# Antibody Fv variants against a Methanofollis FeoA family protein

Target, a FeoA family protein from Methanofollis: MQLTECGIGETARVVAVMGCERFRHRLALRGIAPGQICTVVSAACGPIVLAVDGGTVALGRGMAAHITVERNPDEKSNY

Starting Fv, with heavy (HC) and light (LC) chains each numbered sequentially: VH: QVQLQQSGAELARPGASVKLSCKASGYASFLPYASWVKQRTGQGLEWIGENNMYRGKTYHNEKFRGKATLTADKSSSTAYVQLSSLTSEDSAVYFCARGTTPYKLGYWGQGTLVTVSA VL: DVLMTQTPLSLPVSLGDQASISCRSSQSLVDSYGYNYLEWYLQKPGQSPKLLIYKASNRFSGVPDRFSGSGSGTDFTLKISRVEAEDLGVYYCFQSFKRPDTFGGGTKLEIK

The two are predicted to dock like this:
């Protein structure tokens, strides 16, 4: 699913980042890369704000639409 | 800037109940997990449980089933733990912590001392 | 429940020494992505615990680089390359892979 479909407080694992190598690398430096876990902390009308490894990242919804995620990895880790 | 403010010390009698609070401000108020940790004097840390303030989901350590009840008020970014049927074994410092994966205990309150005596 | 075993219980050192603290879990804390749900905390006397290391080896913001974490799966180590007075206190490892989340028993780092 796309990151844009996640609600506030949802934890998501990044599955794929679609785009050129430079775009993927820039996001990876901010903690957005396959296998990493992020949390949606704001998803109002504007950008999506994520809590990620070591900080926060604000993404425009156009950029967030290129990020494929898996919901609620914490619930899976319980089993 | 992260700040967690816990409610003041409690002195209670055996059999009573107390409700502790932990208010987050700034960045911490956006973090969905609120966790509670117990520490008896001179002892280690025990995880009581966690609440996801936005999803409304609570997970309790089974050891504290019936003893501790976690609730939260997301509009005020305040987490609560209610301790019931108090005994001397409940005398401890109770910490709250806020965060999210990979560090659900990233940010800590100052702790609240609970003393249970006759 | 995941049992977290720390050794040693007490670690007397001289300032400037290297210190090494071990944490062993009763089951693996690494997921299929290589993500270790292991953290290290320091509690100084009279203070709240503070996060030092997350994901087994990542230093939290503001943590000096003399702290390093290593290990994966069930065996983890925290190293302090040159102990300073501000490093004294009780160190806890913590797992959040399987509920209930659990702490190790603690390791007291103290001056000889």
């Amino acid at each position: 699913m796309q990151l844009t479909e996640c609600g506030i407080g949802e934890t998501a694992r990044v599955v794929a980042v679609m785009g050129c190598e430079r775009f993927r690398h820039r996001l990876a430096l901010r903690g957005i890369a396959p296998g990493q876990i992020c949390t949606v902390v704001s998803a109002a009308c504007g950008p999506i704000v994520l809590a990620v490894d070591g900080g926060t990242v604000a993404l425009g919804r156009g950029m967030a639409a290129h990020i494929t995620v898996e919901r609620n990895p914490d619930e899976k880790s319980n089993y | 800037q992260v700040q967690l403010q816990q409610s003041g010390a409690e002195l209670a009698r055996p059999g009573a109940s107390v409700k502790l609070s932990c208010k987050a401000s700034g960045y911490a108020s956006f973090l969905p997990y609120a966790s509670w940790v117990k520490q008896r004097t001179g002892q280690g840390l025990e995880w009581i449980g966690e609440n996801n303030m936005y999803r409304g989901k609570t997970y309790h350590n089974e050891k504290f089933r019936g003893k501790a009840t976690l609730t939260a008020d997301k509009s005020s970014s305040t987490a609560y733990v209610q301790l019931s049927s108090l005994t001397s074994e409940d005398s401890a410092v109770y910490f709250c912590a806020r965060g999210t994966t990979p560090y659900k205990l990233g940010y800590w309150g100052q702790g609240t001392l609970v003393t249970v005596s006759a | 429940d995941v049992l977290m075993t720390q050794t040693p219980l007490s670690l007397p050192v001289s300032l400037g020494d290297q210190a090494s603290i071990s944490c062993r879990s009763s089951q693996s804390l690494v997921d299929s992505y290589g993500y270790n749900y292991l953290e290290w905390y320091l509690q100084k006397p009279g203070q709240s615990p503070k996060l030092l290391i997350y994901k087994a080896s990542n230093r939290f913001s503001g943590v000096p680089d003399r702290f390093s974490g290593s290990g994966s799966g069930t065996d983890f180590t925290l190293k302090i390359s040159r102990v300073e007075a501000e490093d004294l206190g009780v160190y806890y490892c913590f797992q959040s892979f399987k509920r209930p989340d659990t702490f190790g028993g603690g390791t007291k780092l103290e001056i000889k």

All structures and binding outcomes here were predicted computationally, not measured.

## Variant 1

HC Y33W with HC T100L ranked lower than the starting design. HC Tyr33 in CDR-H1 had hydrogen-bonded to target Asp74, while HC Thr100 in CDR-H3 lay against target Thr39 and hydrogen-bonded to it. Leucine has no hydroxyl for that bond, but the variant could not be placed reliably, and neither change could be singled out.

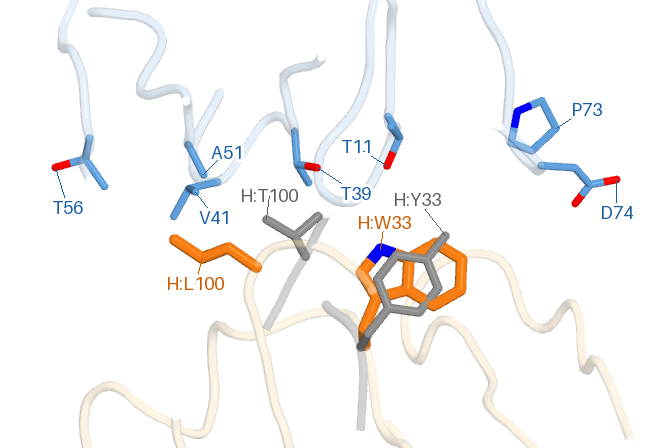
HC Y33W and T100L near target Thr39 and Asp74, with old side chains gray, new ones orange and target residues blue. Dashes in these pictures mark polar contacts in a single prediction; the description keeps to bonds found in a majority of the models.

## Variant 2

HC F30N with LC K98T left the ranking about level, and the parent sequence was kept. HC Phe30 in CDR-H1 had grazed target Val41, whereas asparagine found no lasting partner. In CDR-L3, LC Thr98 brushed target Tyr79 instead of Ser77 and Asn78. HC Pro32 also left target Thr39. Both original side chains were peripheral, which may explain the tolerance.

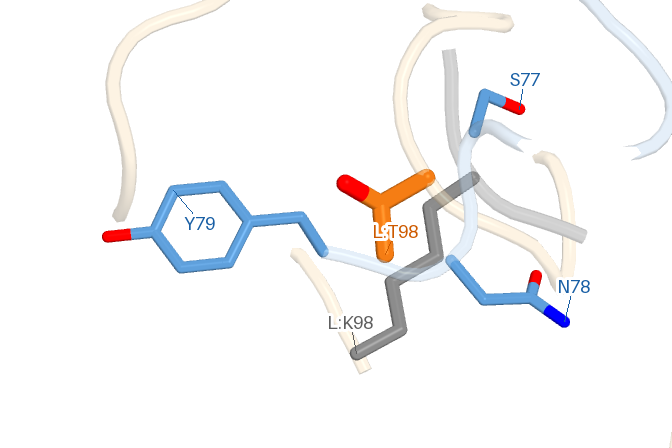
LC K98T beside target Ser77, Asn78 and Tyr79.

## Variant 3

HC P32L with LC Y37R was predicted to bind worse, and its placement was uncertain. HC Pro32 in CDR-H1 had rested on target Gly9 and Thr39, and LC Tyr37 in CDR-L1 had hydrogen-bonded to target Arg13. Losing proline may have loosened the loop, and the new arginine may have repelled target Arg13.

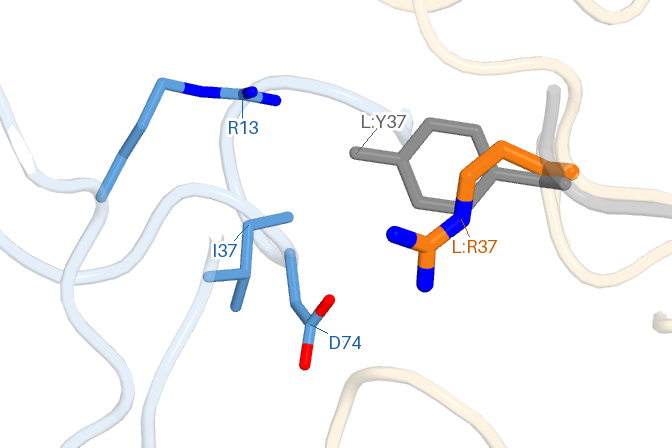
LC Y37R, overlaid on the parent's pose, near target Arg13, Ile37 and Asp74.

## Variant 4

LC Y35D with LC Y37F, both in CDR-L1, ranked far lower. LC Tyr35 had covered target Ile37, a hydrophobic strand residue poorly suited to aspartate. Phenylalanine at LC 37 kept the ring but lacked the hydroxyl for bonding to target Arg13. With no dependable complex, either cost remained conjecture.

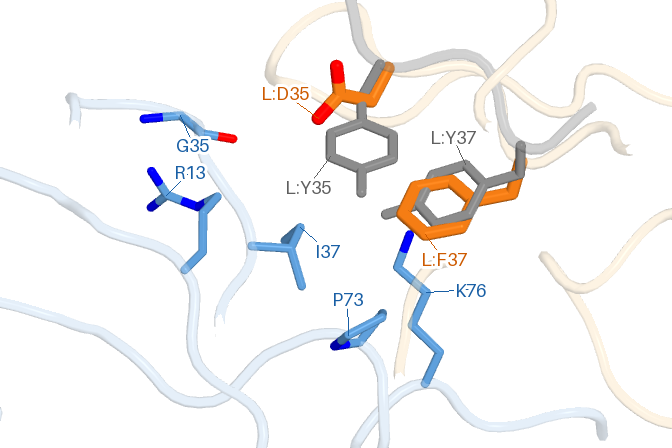
LC Y35D and Y37F near target Arg13, Gly35 and Ile37.

## Variant 5

LC Y35E with LC Y54S was less likely to bind, by the model, which found no convincing arrangement. Glutamate again replaced the ring against target Ile37 with a charge. Framework residue LC Tyr54 had both leaned on and hydrogen-bonded to target Asp53, and serine was probably too short for either role.

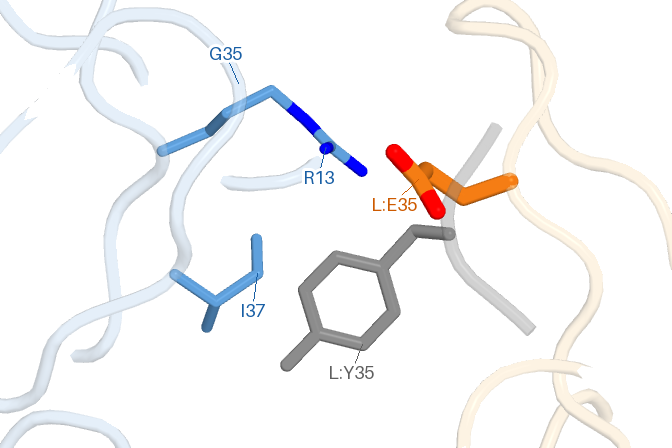
LC Y35E near target Arg13, Gly35 and Ile37.

## Variant 6

Combining LC Y37Q and LC F97S lowered the ranking sharply. LC Tyr37 had bonded to target Arg13, and LC Phe97 in CDR-L3 had only skimmed target Ser77 and Asn78. Glutamine can still hydrogen-bond, so lost aromatic bulk may have mattered more, although the model was too uncertain to show this.

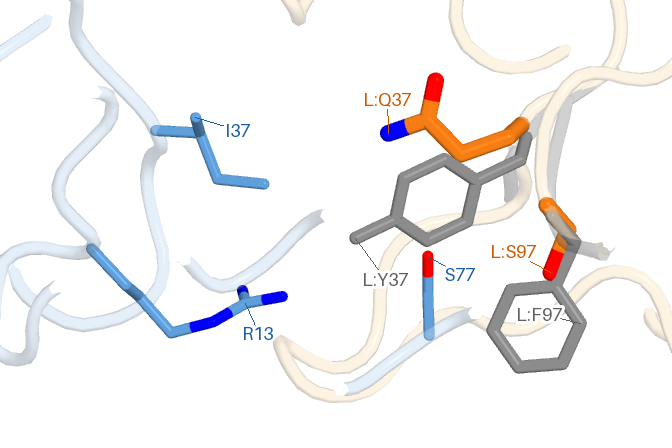
LC Y37Q and F97S, overlaid on the parent's pose, near target Arg13, Ile37 and Ser77.

## Variant 7

HC Y33W with LC F97I ranked far higher and became the parent sequence. HC Trp33 retained the hydrogen bond to target Asp74, and its larger ring also pressed against Asp74 and Glu75 in that helix. LC Ile97 exchanged faint contact with target Ser77 and Asn78 for packing against Tyr79.

Nearby, HC Tyr59 gained packing and a backbone hydrogen bond with target Glu75, and LC Tyr37 reached target Tyr79. A closer fit around the target's C-terminal segment plausibly explained the gain, though the changes were not tested singly. Tryptophan's presence here cast suspicion on HC T100L in variant 1.

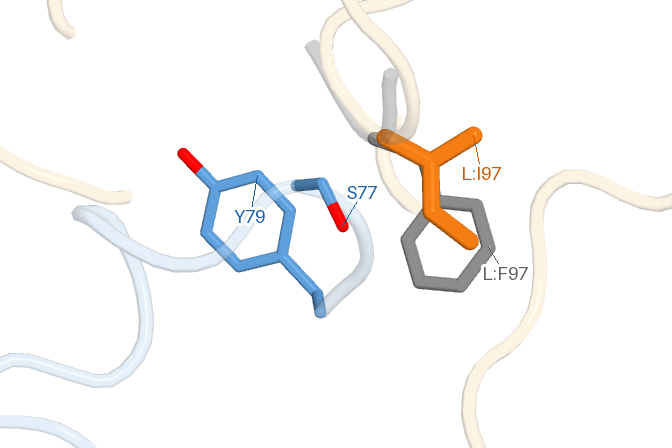
LC F97I beside target Ser77 and Tyr79.

## Variant 8

HC T100Q with HC T101Y, both in CDR-H3, was predicted to bind worse than the new parent sequence. HC Gln100 touched target Ala51 in place of the bond and packing at Thr39. HC Tyr101 kept target Ile37 and touched Tyr79, but lost threonine's bond to Asp74.

CDR-L1 gained contact with target Pro34 and Gly35, while the HC lost contacts at Gly9, Thr56 and Glu75. The short threonines apparently placed their hydroxyls where larger polar residues could not.

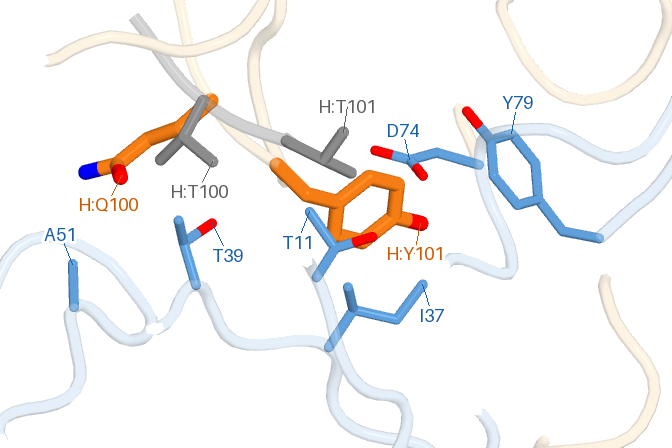
HC T100Q and T101Y near target Ile37, Thr39, Ala51, Asp74 and Tyr79.

## Variant 9

HC R55Y with LC Y37R ranked far lower and yielded no trustworthy complex. HC Arg55 in CDR-H2 had formed salt bridges with target Glu10 and Glu75, which neutral tyrosine cannot make. LC Y37R also removed a ring from target Tyr79 and again put positive charge near Arg13.

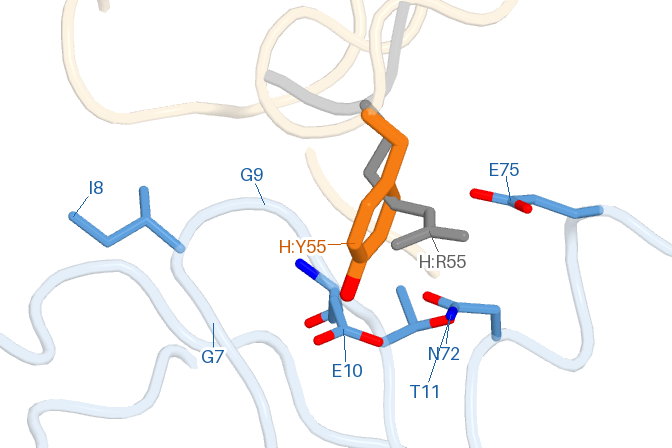
HC R55Y, overlaid on the parent's pose, near target Glu10, Asn72 and Glu75.

## Variant 10

LC Y35F with LC R99Y was much less likely to bind, by the model, and had no well-defined position. The first change removed only a hydroxyl from the ring against target Ile37. LC Arg99 in CDR-L3 had hydrogen-bonded to the backbone of target Asp74 and Lys76. Arginine can donate to several carbonyls at once, a role tyrosine probably could not fill.

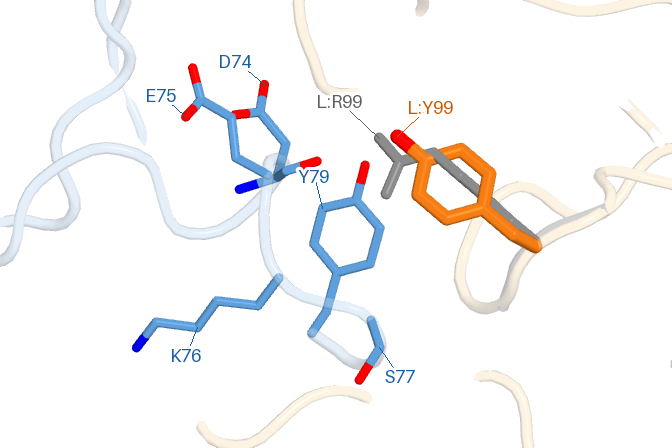
LC R99Y, overlaid on the parent's pose, near target Asp74, Glu75 and Lys76.

## Variant 11

HC R55H with LC Y35V ranked far lower. Histidine, shorter than arginine and mostly uncharged, seemed unlikely to bridge target Glu10 and Glu75. Valine kept LC 35 hydrophobic but offered target Ile37 less surface than tyrosine. The resulting structure was too doubtful to confirm either explanation.

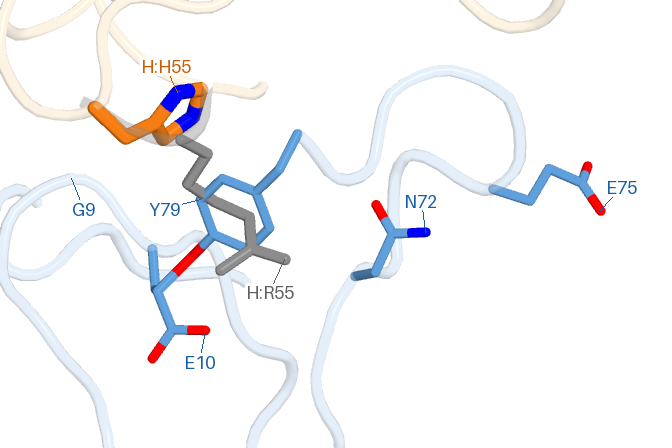
HC R55H near target Glu10, Asn72 and Glu75.

## Variant 12

For HC P32F with LC D31F, predicted binding was much worse and the docking unresolved. A bulky ring replaced the compact proline against target Gly9 and Thr39, possibly crowding those strands. In CDR-L1, phenylalanine removed the charge with which LC Asp31 had formed a salt bridge to target Arg13.

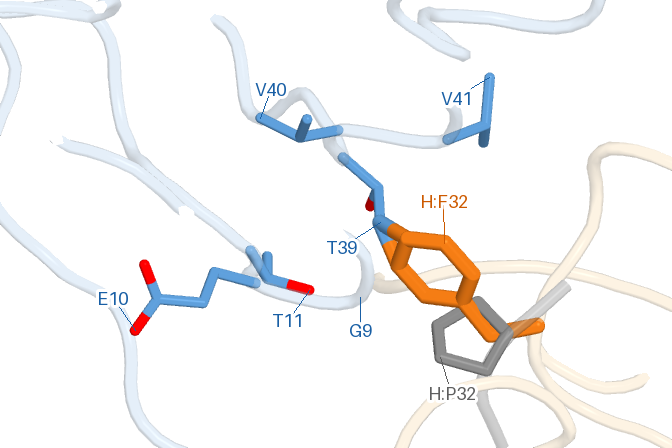
HC P32F near target Gly9, Thr11 and Thr39.

## Variant 13

HC P32K with LC Y35F also ranked far lower, without a credible binding geometry. Lysine put a long, flexible, charged side chain where proline had fitted against target Gly9 and Thr39, while LC 35, previously against target Ile37, stayed aromatic. Every replacement of HC Pro32 so far had fared poorly, though always alongside another change.

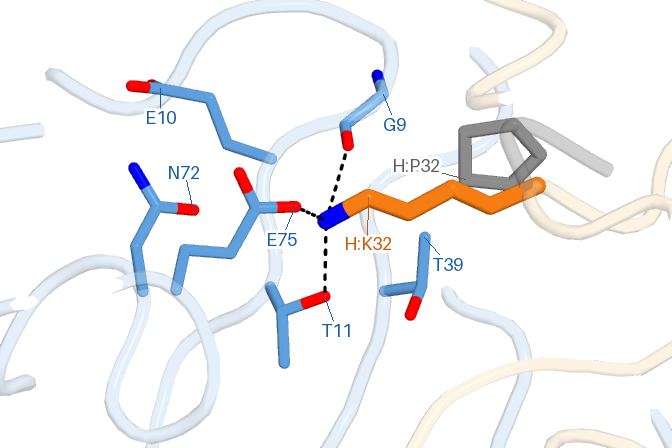
HC P32K near target Gly9, Glu10 and Thr39.

## Variant 14

HC Y54F with LC Y35F was predicted to bind better and became the parent sequence. In CDR-H2, HC Phe54 kept tyrosine's contacts with target Ile8 and Gly9, so the hydroxyl appeared dispensable. LC Phe35 moved from target Ile37 to Gly35 and Gln36. HC Phe30 settled against target Val41, and LC Tyr33 against target Pro34.

Hydrogen bonds from HC Asn52 to target Gly9 and from LC Tyr37 to target Arg13 disappeared, so improved packing may have outweighed them. Neither change could be credited alone, but the result suggested that LC R99Y and HC P32K had driven the losses in variants 10 and 13.

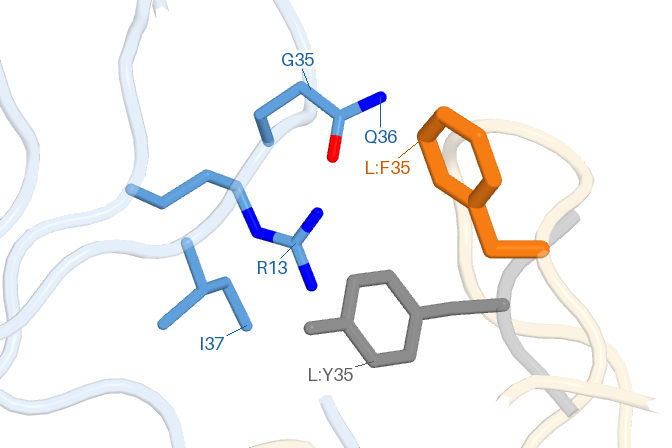
LC Y35F beside target Gly35, Gln36 and Ile37.

## Variant 15

HC F30L with HC T100L ranked far below the updated parent sequence. HC Leu30 only grazed target Val41, and HC Leu100 abandoned target Thr39 for Ala51. The Fv shifted, gaining contacts that included a salt bridge from HC Glu50 to target Lys76. However, HC Trp33 lost its bond to target Asp74 and its contact with Glu75, and HC Tyr27 left target Thr56. Since variant 2 had tolerated losing HC Phe30, T100L was the likelier cause.

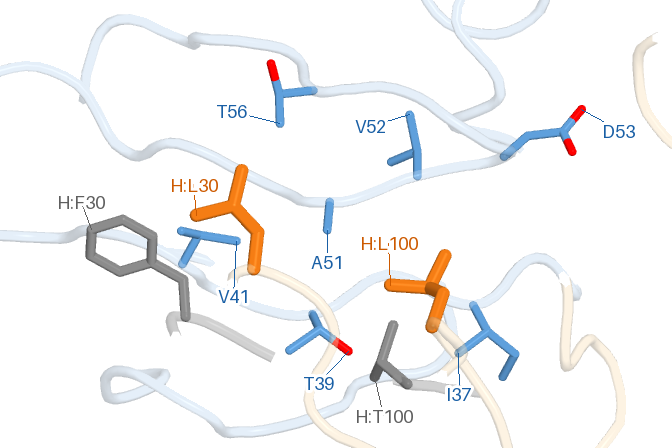
HC F30L and T100L near target Thr39, Val41 and Ala51.

## Variant 16

HC Y103S with LC F35N was predicted to bind much worse. HC Tyr103 in CDR-H3 had lain along the target's Asp53–Gly54 loop and bonded to the Gly54 backbone, whereas serine made no persistent contact. LC Asn35 replaced ring packing with hydrogen bonds to target Gln36 and the Gly35 backbone, and HC Lys104 bonded to target Tyr79. These polar gains apparently could not offset the lost rings.

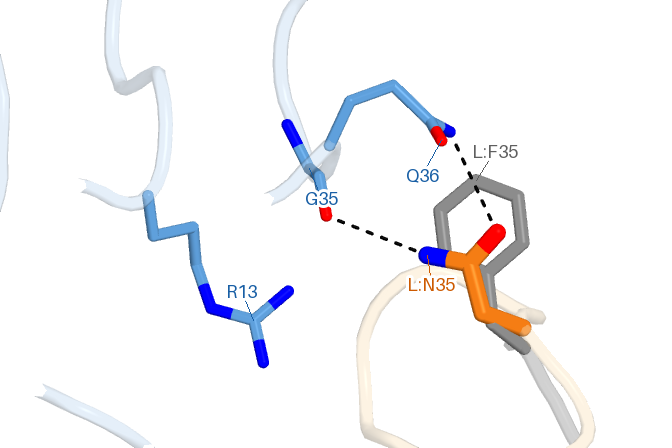
LC F35N beside target Arg13, Gly35 and Gln36.

## Variant 17

HC L31A with HC Y103S ranked far lower. HC Ala31 in CDR-H1 gave up leucine's marginal contact with target Ala51, and HC Ser103 again failed to hold the Asp53–Gly54 loop. HC Thr100 lost its bond to target Thr39, HC Thr101 its packing with target Asp74, and LC Asp31 its salt bridge to target Arg13. The recurrence implicated Y103S, although it was never tested alone.

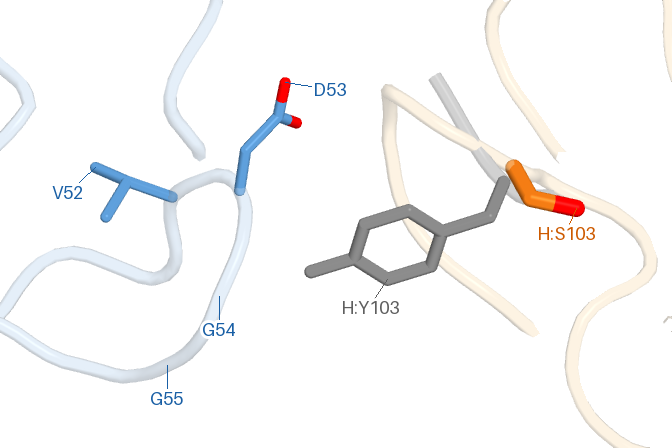
HC Y103S near target Val52, Asp53, Gly54 and Gly55.

## Final design and target preferences

Variant 14 was the best overall, carrying HC Y33W, HC Y54F, LC Y35F and LC F97I. It ranked far higher than the starting design, with a confidently modelled interface.

Final sequence: VH: QVQLQQSGAELARPGASVKLSCKASGYASFLPWASWVKQRTGQGLEWIGENNMFRGKTYHNEKFRGKATLTADKSSSTAYVQLSSLTSEDSAVYFCARGTTPYKLGYWGQGTLVTVSA VL: DVLMTQTPLSLPVSLGDQASISCRSSQSLVDSYGFNYLEWYLQKPGQSPKLLIYKASNRFSGVPDRFSGSGSGTDFTLKISRVEAEDLGVYYCFQSIKRPDTFGGGTKLEIK

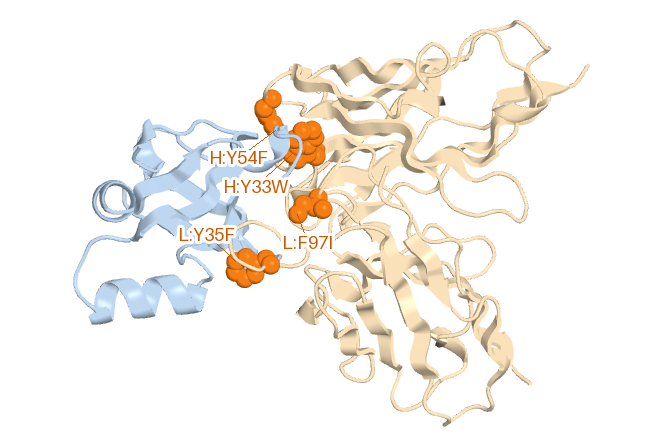
The whole final complex, with the target pale blue, the Fv pale orange and side chains differing from the start as orange spheres.

The predictions favored enclosing the target's C-terminal segment, with HC Trp33 against Asp74 and Glu75, LC Ile97 and Tyr37 against Tyr79, and LC Arg99 bonding to the backbone. They also favored complementary charges: HC Arg55 between target Glu10 and Glu75, LC Asp31 at target Arg13, and LC Lys55 at target Asp53.

The target's strands appeared to suit compact residues, namely HC Pro32 and Thr100 at Thr39, and HC Thr101 between Ile37 and helical Asp74. Aromatic rings were preferred at HC 103 and LC 54 for the target's Asp53–Gly54 loop, and at LC 35 for Gly35 and Gln36. Phenylalanine sufficed at LC 35 and HC 54.

Although all changes were made in pairs, the predictions argued against enlarging HC 32, 100 or 101, replacing the contacting arginines or LC Tyr37, and trading the rings at HC 103 or LC 35 for small or charged side chains, even when new hydrogen bonds formed.